# Side-chain substitutions in a minibinder against a *Ligilactobacillus murinus* phospholipase

The target is a phospholipase from *Ligilactobacillus murinus*, or possibly one domain of it. Its site is a largely hydrophobic surface of helices, bordered by strands, loops and several charged residues. The starting minibinder has 71 residues and lays two helices against this surface.

Target sequence: MLTLDQYIAVDNNGSVKFDLQKAKQDQQSIDVLNVGNAINDLSLNIEAEGYTSTVNGVFRALFPIGSYGNYCGKGNKGWNKKPIDDLDAACRSHDACFKGFNAKSKSCNRAFISKLRPIANRTPITTYKGVYARAAIKLFSVWT

Starting binder: MSEYELLLIALYIIFNKKFEFQQKKNREERKKKGLSEEEIKKKEKKDYINFSKALFLILGIIYLLIKIISS

This is the structural model for those sequences.
Amino acid sequence: MLTLDQYIAVDNNGSVKFDLQKAKQDQQSIDVLNVGNAINDLSLNIEAEGYTSTVNGVFRALFPIGSYGNYCGKGNKGWNKKPIDDLDAACRSHDACFKGFNAKSKSCNRAFISKLRPIANRTPITTYKGVYARAAIKLFSVWT
Amino acid sequence: MSEYELLLIALYIIFNKKFEFQQKKNREERKKKGLSEEEIKKKEKKDYINFSKALFLILGIIYLLIKIISS
Repeated sequence: MLTLDQYIAVDNNGSVKFDLQKAKQDQQSIDVLNVGNAINDLSLNIEAEGYTSTVNGVFRALFPIGSYGNYCGKGNKGWNKKPIDDLDAACRSHDACFKGFNAKSKSCNRAFISKLRPIANRTPITTYKGVYARAAIKLFSVWT
Repeated sequence: MSEYELLLIALYIIFNKKFEFQQKKNREERKKKGLSEEEIKKKEKKDYINFSKALFLILGIIYLLIKIISS
């Protein structure tokens, strides 16, 4: 156990918080501050959606048959629906790429990954979207 | 530090702190029910073992999934 315990508090409701201000004042490393940010982000998700929903979201995003929005993964909803965000739009474009090619076209996967990288970079790993984007990059990198 | 390592570390810390918080509440409830100190310590040890097993399994499964899908 490292010295992180001094920055961690649990309130009367059981919510876990990390004192980023004190850690910055103590000139803690970027790794410590990143862990602290992750703790606070996950705690907010837990407060909003509960432990089960937050953990299930992480687990489902890592599972290869998971889904996101209208076009990402299992359960394609057809072509009439507006993508819910940039990640979903990238998935729609990837799905469309396969209509003129083999299902495992290396070119389609390379194009998909190139769209996913900036999305992942700007989306926190502590969100379902962020985990999904990163997992998709890793999964589809196998066929490039 | 990889983003997956950050996620695992953050989850580990949160689950342990939540467990500690729940154990404090459990201890007060067990005292109110009239359990002896020996009975309380025995239940706390059992709870810790069960928690540790569950935590290891959940985080281990997540780690293995990350490793399988990583190049």

All structures here are modeled, and every effect on binding is a prediction drawn from them. Each round alters the current lead, the best design so far. Substitutions always refer to the binder.

## Round 1: E3Q, I13L, I14V and K17R

In the starting design, Glu3 and Lys17 form salt bridges with target Arg134 and Asp5, respectively. Ile13 rests on target Ile8 and Ile39, and Ile14 on target Val16, Ile39 and Leu42. Together, the four substitutions are predicted to preserve binding, and the lead is unchanged.

Leu13 and Val14 keep the same partners, and Arg17 retains the salt bridge. Uncharged Gln3 loses its hold on the target, so its salt bridge may be dispensable, unless another change compensates.

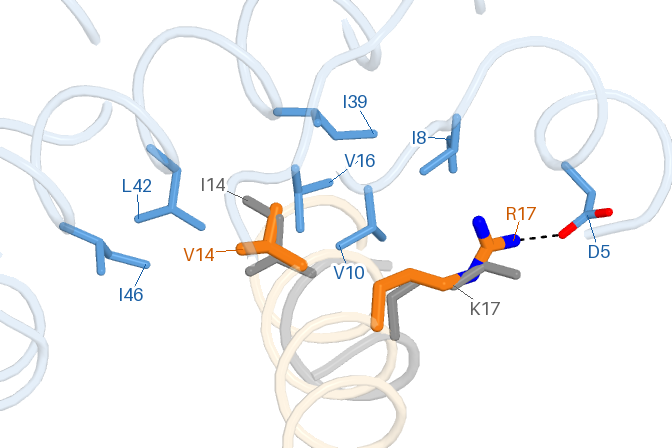
I14V and K17R near target Asp5, Ile8 and Ile39, with old side chains in gray, new ones in orange and target residues in blue. These views use one predicted model apiece and draw its polar contacts as dashes; the text goes by what most predictions agree on, which may be fewer bonds.

## Round 2: L6I and I58L

Binder Leu6 lies against target Asn34 and Val35, while binder Ile58 has no consistent partner. Adding L6I and I58L should make binding tighter, and both are carried forward.

Ile6 keeps the same neighbors, and Leu58 now reaches target Phe59. Leucine branches farther from the backbone than isoleucine, which may help it meet the ring, although neither substitution is tested alone.

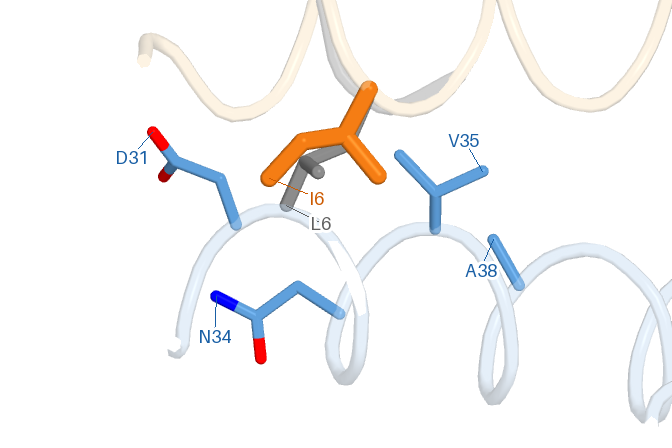
L6I beside target Asp31, Asn34, Val35 and Ala38.

## Round 3: I14V and I62L

Binder Ile14 spans target Val16, Ile39 and Leu42, and binder Ile62 touches target Phe59. The computed verdict on this pair is a gain, making it the current lead.

Val14 retains only target Ile39, whereas binder Leu62 adds target Val58 to Phe59. Broader hydrophobic packing by the second helix is a plausible cause, especially as I14V has already appeared in a neutral combination.

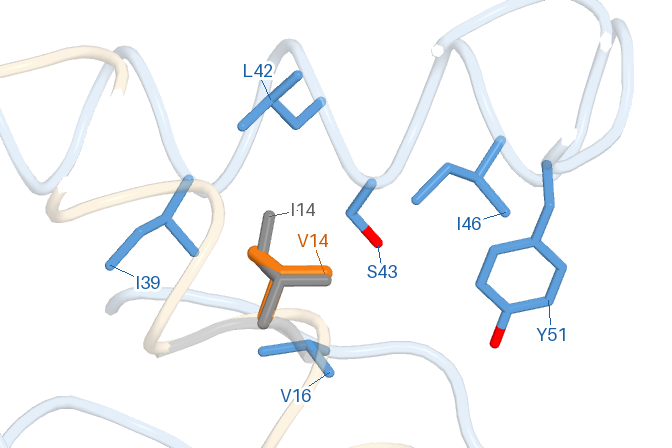
I14V among target Val16, Ile39, Leu42 and Ile46.

## Round 4: E3D and K17R

Binder Glu3 meets target Ile125 and Arg134, while Lys17 pairs with target Asp5 and lies along Ile8, Val10 and Val16. Carrying E3D and K17R, the modeled complex appears as stable as the current lead, which stays in place.

Both substitutions conserve charge, and both salt bridges survive. These positions seem to tolerate a modest change in reach.

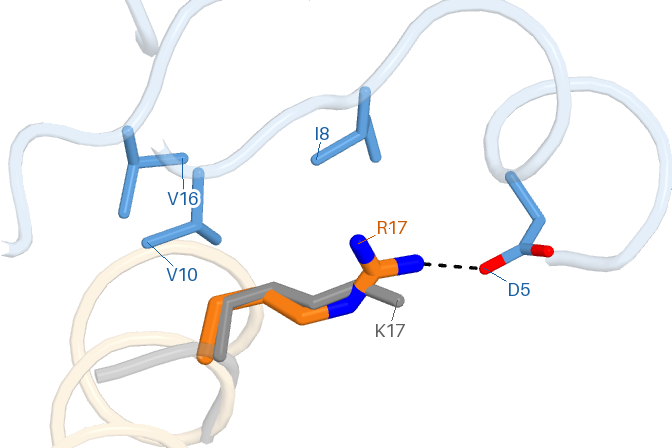
K17R with target Asp5, Ile8, Val10 and Val16.

## Round 5: K18R and L58M

Binder Lys18 hydrogen-bonds to the backbone of target Gly14, pairs with Glu47 and touches Ile46 and Tyr51. Binder Leu58 sits on target Phe59. According to the model, K18R with L58M likely has no effect on binding, and neither is kept.

Arg18 exchanges the salt bridge for a hydrogen bond to target Tyr51, and Met58 extends to target Val55. The new contacts may merely offset the lost pairing and the cost of ordering flexible side chains.

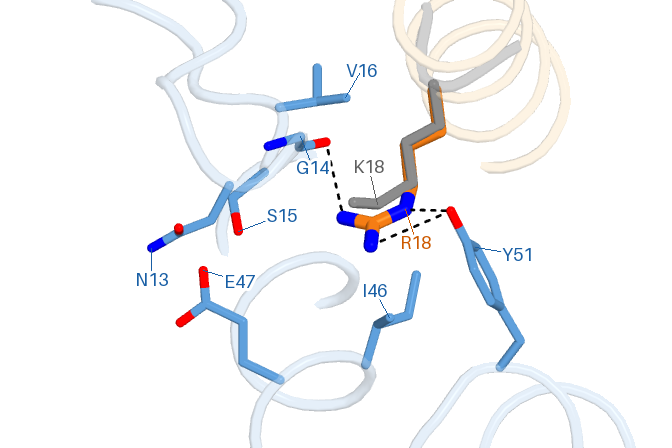
K18R near target Gly14, Val16, Glu47 and Tyr51.

## Round 6: L11K and I69V

Binder Leu11 covers target Leu42, and Ile69 contacts target Leu62 and Ala135. After L11K and I69V, the binder is expected to lose affinity relative to the current lead, so the pair is dropped.

The pose shifts. Lys11 hydrogen-bonds to the backbone of target Phe63 and Pro64, Val69 moves to target Lys138, Leu139 and Val142, and binder Phe15 leaves target Tyr51 and Val55. Placing a charge on a hydrophobic patch is a likely cause, though the shorter Val69 may contribute.

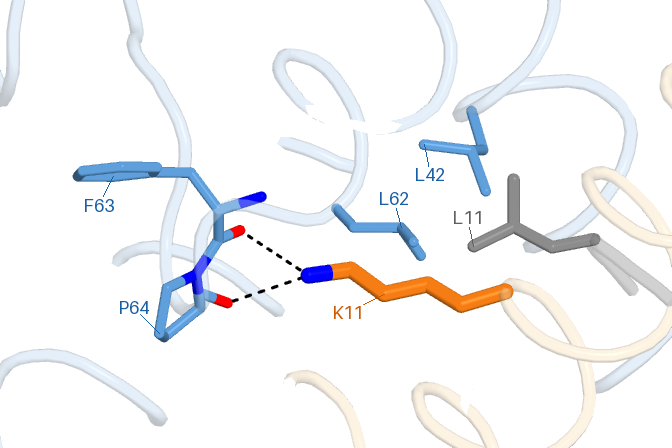
L11K with target Leu42, Phe63 and Pro64.

## Round 7: I6M and L11M

Binder Ile6 touches target Asn34 and Val35, and Leu11 touches target Leu42. Introduced into the current lead, the two methionines preserve predicted binding and are not adopted.

Met6 also reaches target Asp31, which binder Met1 releases. Met11 stays on target Leu42, consistent with this position accepting different side chains provided they are nonpolar.

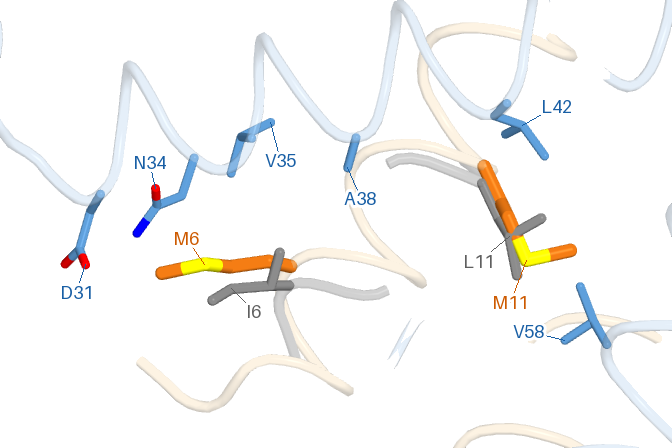
I6M and L11M near target Asp31, Val35 and Leu42.

## Round 8: L7M and I69M

Binder Leu7 only grazes target Val58, Ile125 and Thr126, while Ile69 rests on target Leu62 and Ala135. Adding L7M and I69M should make binding no different, so the lead stands.

Met7 settles against target Leu42 and Val58, and Met69 moves to target Phe63 and Pro64. Binder Glu3 meanwhile loses its salt bridge, so gains and losses may cancel.

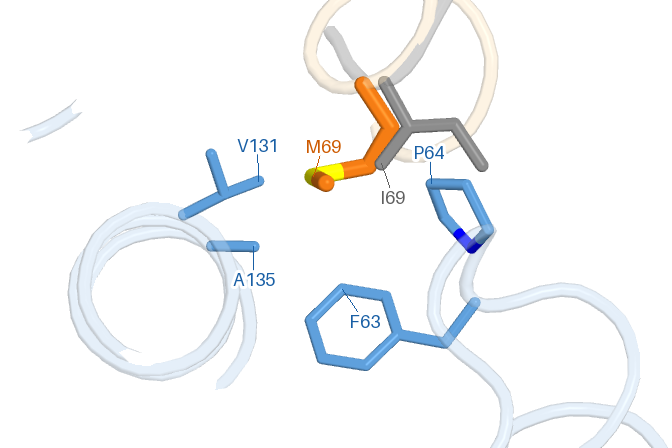
I69M near target Phe63, Pro64 and Ala135, with the old binder overlaid on the new pose.

## Round 9: M1A, E3G, L62V and I66L

Binder Met1 contacts target Asp31, partly through a backbone hydrogen bond, and Glu3 pairs with target Arg134. Binder Leu62 covers target Val58 and Phe59, and Ile66 meets target Leu62. The computed verdict on these four substitutions is a large loss, and they are discarded.

Ala1 scarcely reaches the target and Gly3 has no stable contact. Val62 gives up both partners and joins Leu66 on target Leu62. Lost packing and glycine's poor helix propensity could both matter, but their shares cannot be separated.

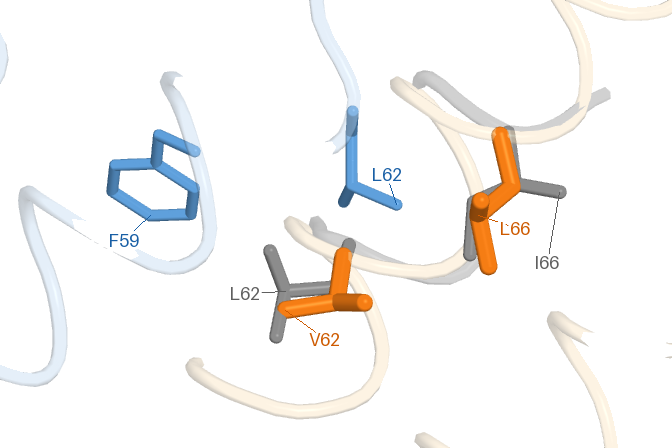
L62V and I66L beside target Phe59 and Leu62, with the old binder overlaid on the new pose.

## Round 10: E3D, K17R, K18A and K41E

Binder Glu3, Lys17 and Lys18 form salt bridges with target Arg134, Asp5 and Glu47, respectively, while Lys41 has no regular target contact. Carrying all four substitutions, the modeled complex appears more stable and becomes the current lead.

Arg17 keeps its partners, but Asp3 and Glu41 make no lasting contact, and Ala18 only brushes the target. The contacts do not explain the gain. Since E3D with K17R was neutral, K18A or K41E may be responsible, perhaps through alanine's preference for helices or the lower positive charge.

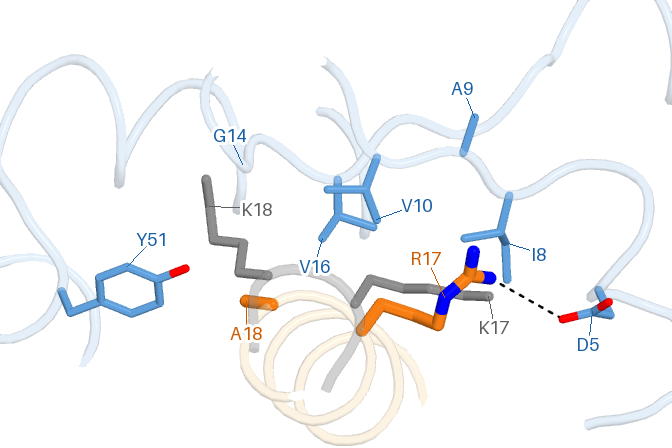
K17R and K18A near target Asp5, Gly14, Val16 and Tyr51.

## Round 11: F21A and F56A

Binder Phe21 lies across target Val10, Asn12, Asn13 and Gly14, whereas Phe56 makes no sustained target contact. In the model, replacing both with alanine likely diminishes binding, and the lead is retained.

Ala21 reaches only target Val10. The broad ring probably covers this strand and loop as a methyl group cannot, although F56A might also affect the binder's fold.

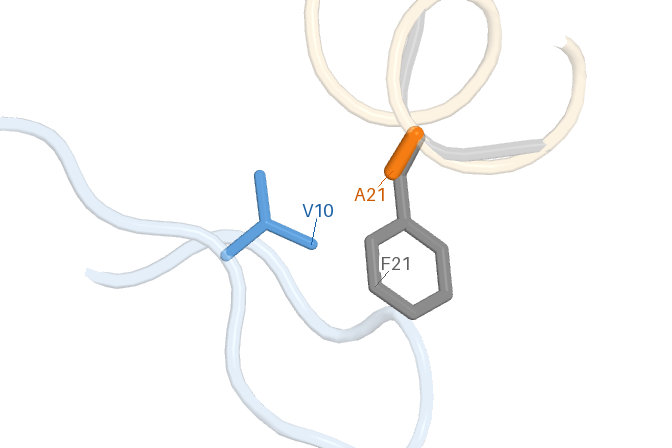
F21A beside target Val10, with the old binder overlaid on the new pose.

## Round 12: F21V and E38K

Binder Phe21 covers the target from Val10 to Gly14, and Glu38 has no regular partner there. After F21V and E38K, the binder is predicted to show lower affinity than the current lead, so both are set aside.

Val21 keeps target Val10, Asn12 and Gly14 but loses Asn13, and binder Arg17 leaves target Val16. Valine may be too small to replace the ring, though the charge reversal at Lys38, still off the interface, could contribute.

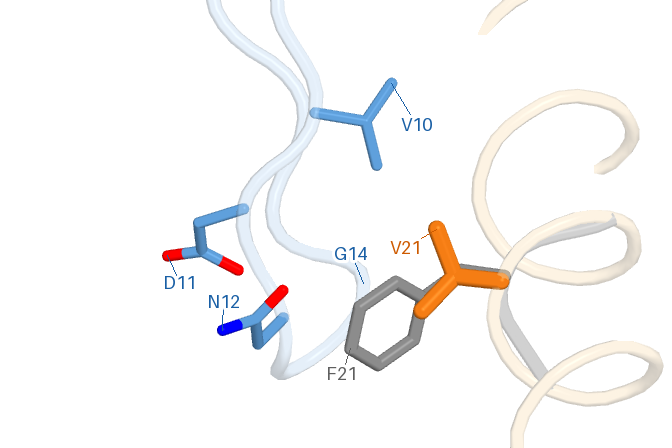
F21V near target Val10, Asn12 and Gly14, with the old binder overlaid on the new pose.

## Round 13: M1Y and L62W

Binder Met1 sits on target Asp31, and binder Leu62 now touches target Val58, Phe59 and Leu62. Engineered into the current lead, M1Y and L62W greatly loosen predicted binding and are rejected.

Tyr1 retains the contacts of methionine, but Trp62 and binder Leu65 both lose target Phe59. The bulky indole may disrupt the seating of the second helix. With round 9, this suggests a narrow size preference at position 62, although both rounds also alter Met1.

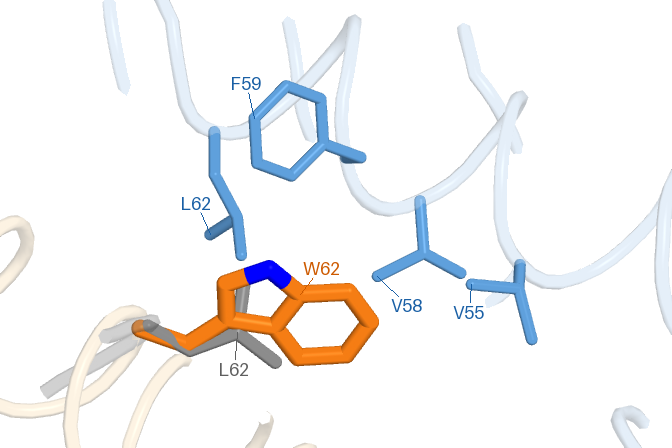
L62W among target Val55, Val58, Phe59 and Leu62, with the old binder overlaid on the new pose.

## Round 14: R17Q and I66L

Binder Arg17 pairs with target Asp5 and lies along Ile8, Val10 and Val16, while Ile66 meets target Leu62. Adding R17Q and I66L should make binding weaker, and neither is carried forward.

Gln17 loses the salt bridge and target Val10, and Leu66 hardly reaches target Leu62. Lysine and arginine both supply a charge that glutamine lacks, a plausible explanation, but I66L has now appeared in two losses and may share responsibility.

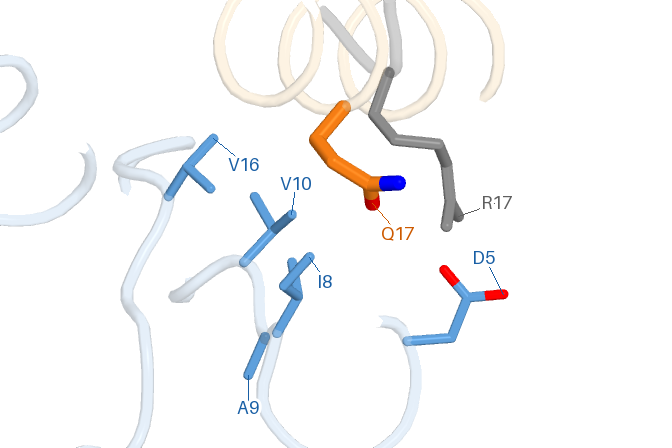
R17Q with target Asp5, Ile8, Val10 and Val16.

## Round 15: E5D and S70N

Neither Glu5 nor Ser70 of the binder contacts the target consistently. The computed verdict on E5D with S70N is a gain, and this design becomes the current lead.

Binder Asp5 remains off the interface, and Asn70 merely grazes target Lys138. So little contact leaves the improvement unexplained.

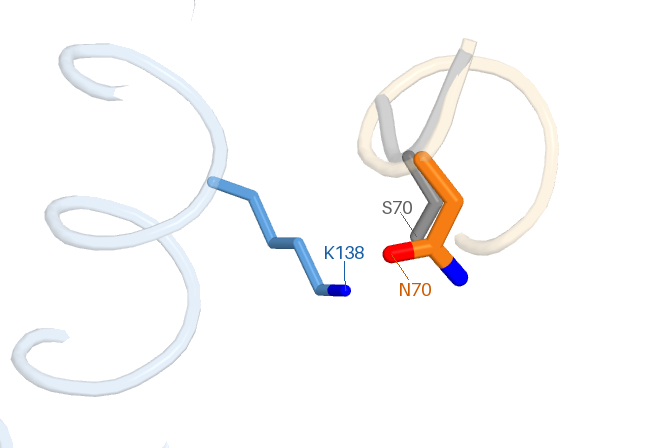
S70N near target Lys138, with the old binder overlaid on the new pose.

## Round 16: F21A and K53I

Binder Phe21 still covers target Val10, Asn12, Asn13 and Gly14, and Lys53 has no stable target partner. Carrying F21A and K53I, the modeled complex appears less stable than the current lead, which is kept.

Ala21 again touches only target Val10, and Ile53 stays off the interface. Shrinking Phe21 has now accompanied a loss alongside three different substitutions, making the missing ring the likeliest common cause.

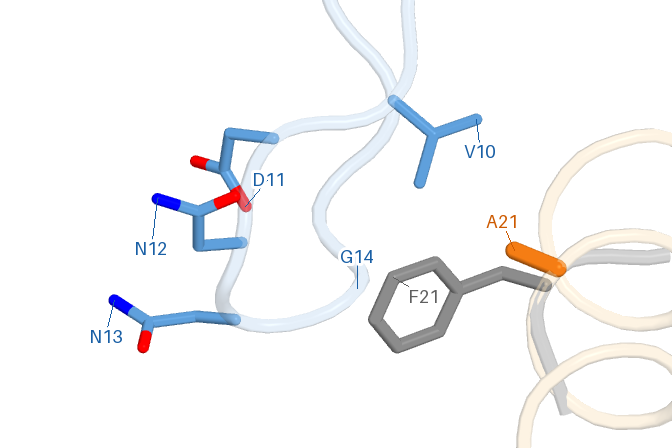
F21A beside target Val10, Asn12, Asn13 and Gly14.

## Round 17: A18E and I61L

Binder Ala18 lightly touches target Gly14, Val16 and Tyr51, and Ile61 rests on target Phe59. The model indicates that A18E with I61L likely diminishes binding, so the pair is not retained.

Glu18 lies against target Val16 and hydrogen-bonds to Tyr51, while Leu61 stays on target Phe59. The contacts show no obvious defect. Partial burial of a carboxylate, or its proximity to target Glu47, may be costly, but I61L cannot be excluded.

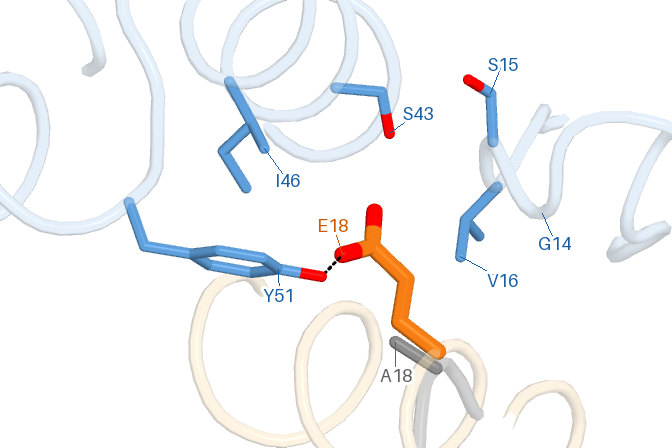
A18E near target Val16, Ile46 and Tyr51.

## The final design and what the target favors

The best design is that of round 15, carrying E3D, E5D, L6I, I14V, K17R, K18A, K41E, I58L, I62L and S70N. It is predicted to bind far better than the starting design, and its interface is modeled with confidence.

Final binder: MSDYDILLIALYIVFNRAFEFQQKKNREERKKKGLSEEEIEKKEKKDYINFSKALFLLLGILYLLIKIINS

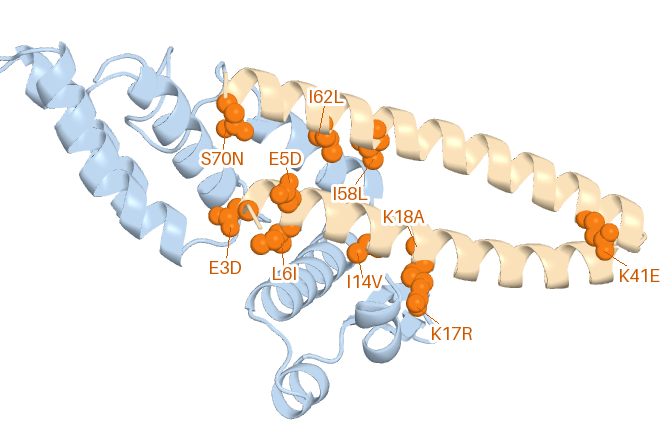
The final complex, with the target in pale blue, the binder in pale orange and side chains that differ from the start as orange spheres.

The predictions favor a hydrophobic face on each helix. On the first, binder Ile6, Ala10, Leu11, Ile13 and Val14 cover target Val35, Ala38, Ile39 and Leu42, while Phe15 meets target Tyr51 and Val55. On the second, medium-sized aliphatic residues at binder positions 58, 61, 62, 65, 66 and 69 gather around target Phe59 and Leu62, with leucine favored at 58 and 62.

At the edge, the predictions favor a broad aromatic side chain at binder position 21, a long cationic one at 17 facing target Asp5, and possibly a small one at 18. Binder Asp3 pairs with target Arg134 in the final model, but this bridge comes and goes and seems less important.

The changes to avoid, each inferred from combined substitutions, are lysine at binder position 11, a smaller residue at 21, loss of charge at 17, and valine or tryptophan at 62. Glutamate at 18 and leucine at 66 are also suspect. Additional contacts alone do not reliably improve predicted binding.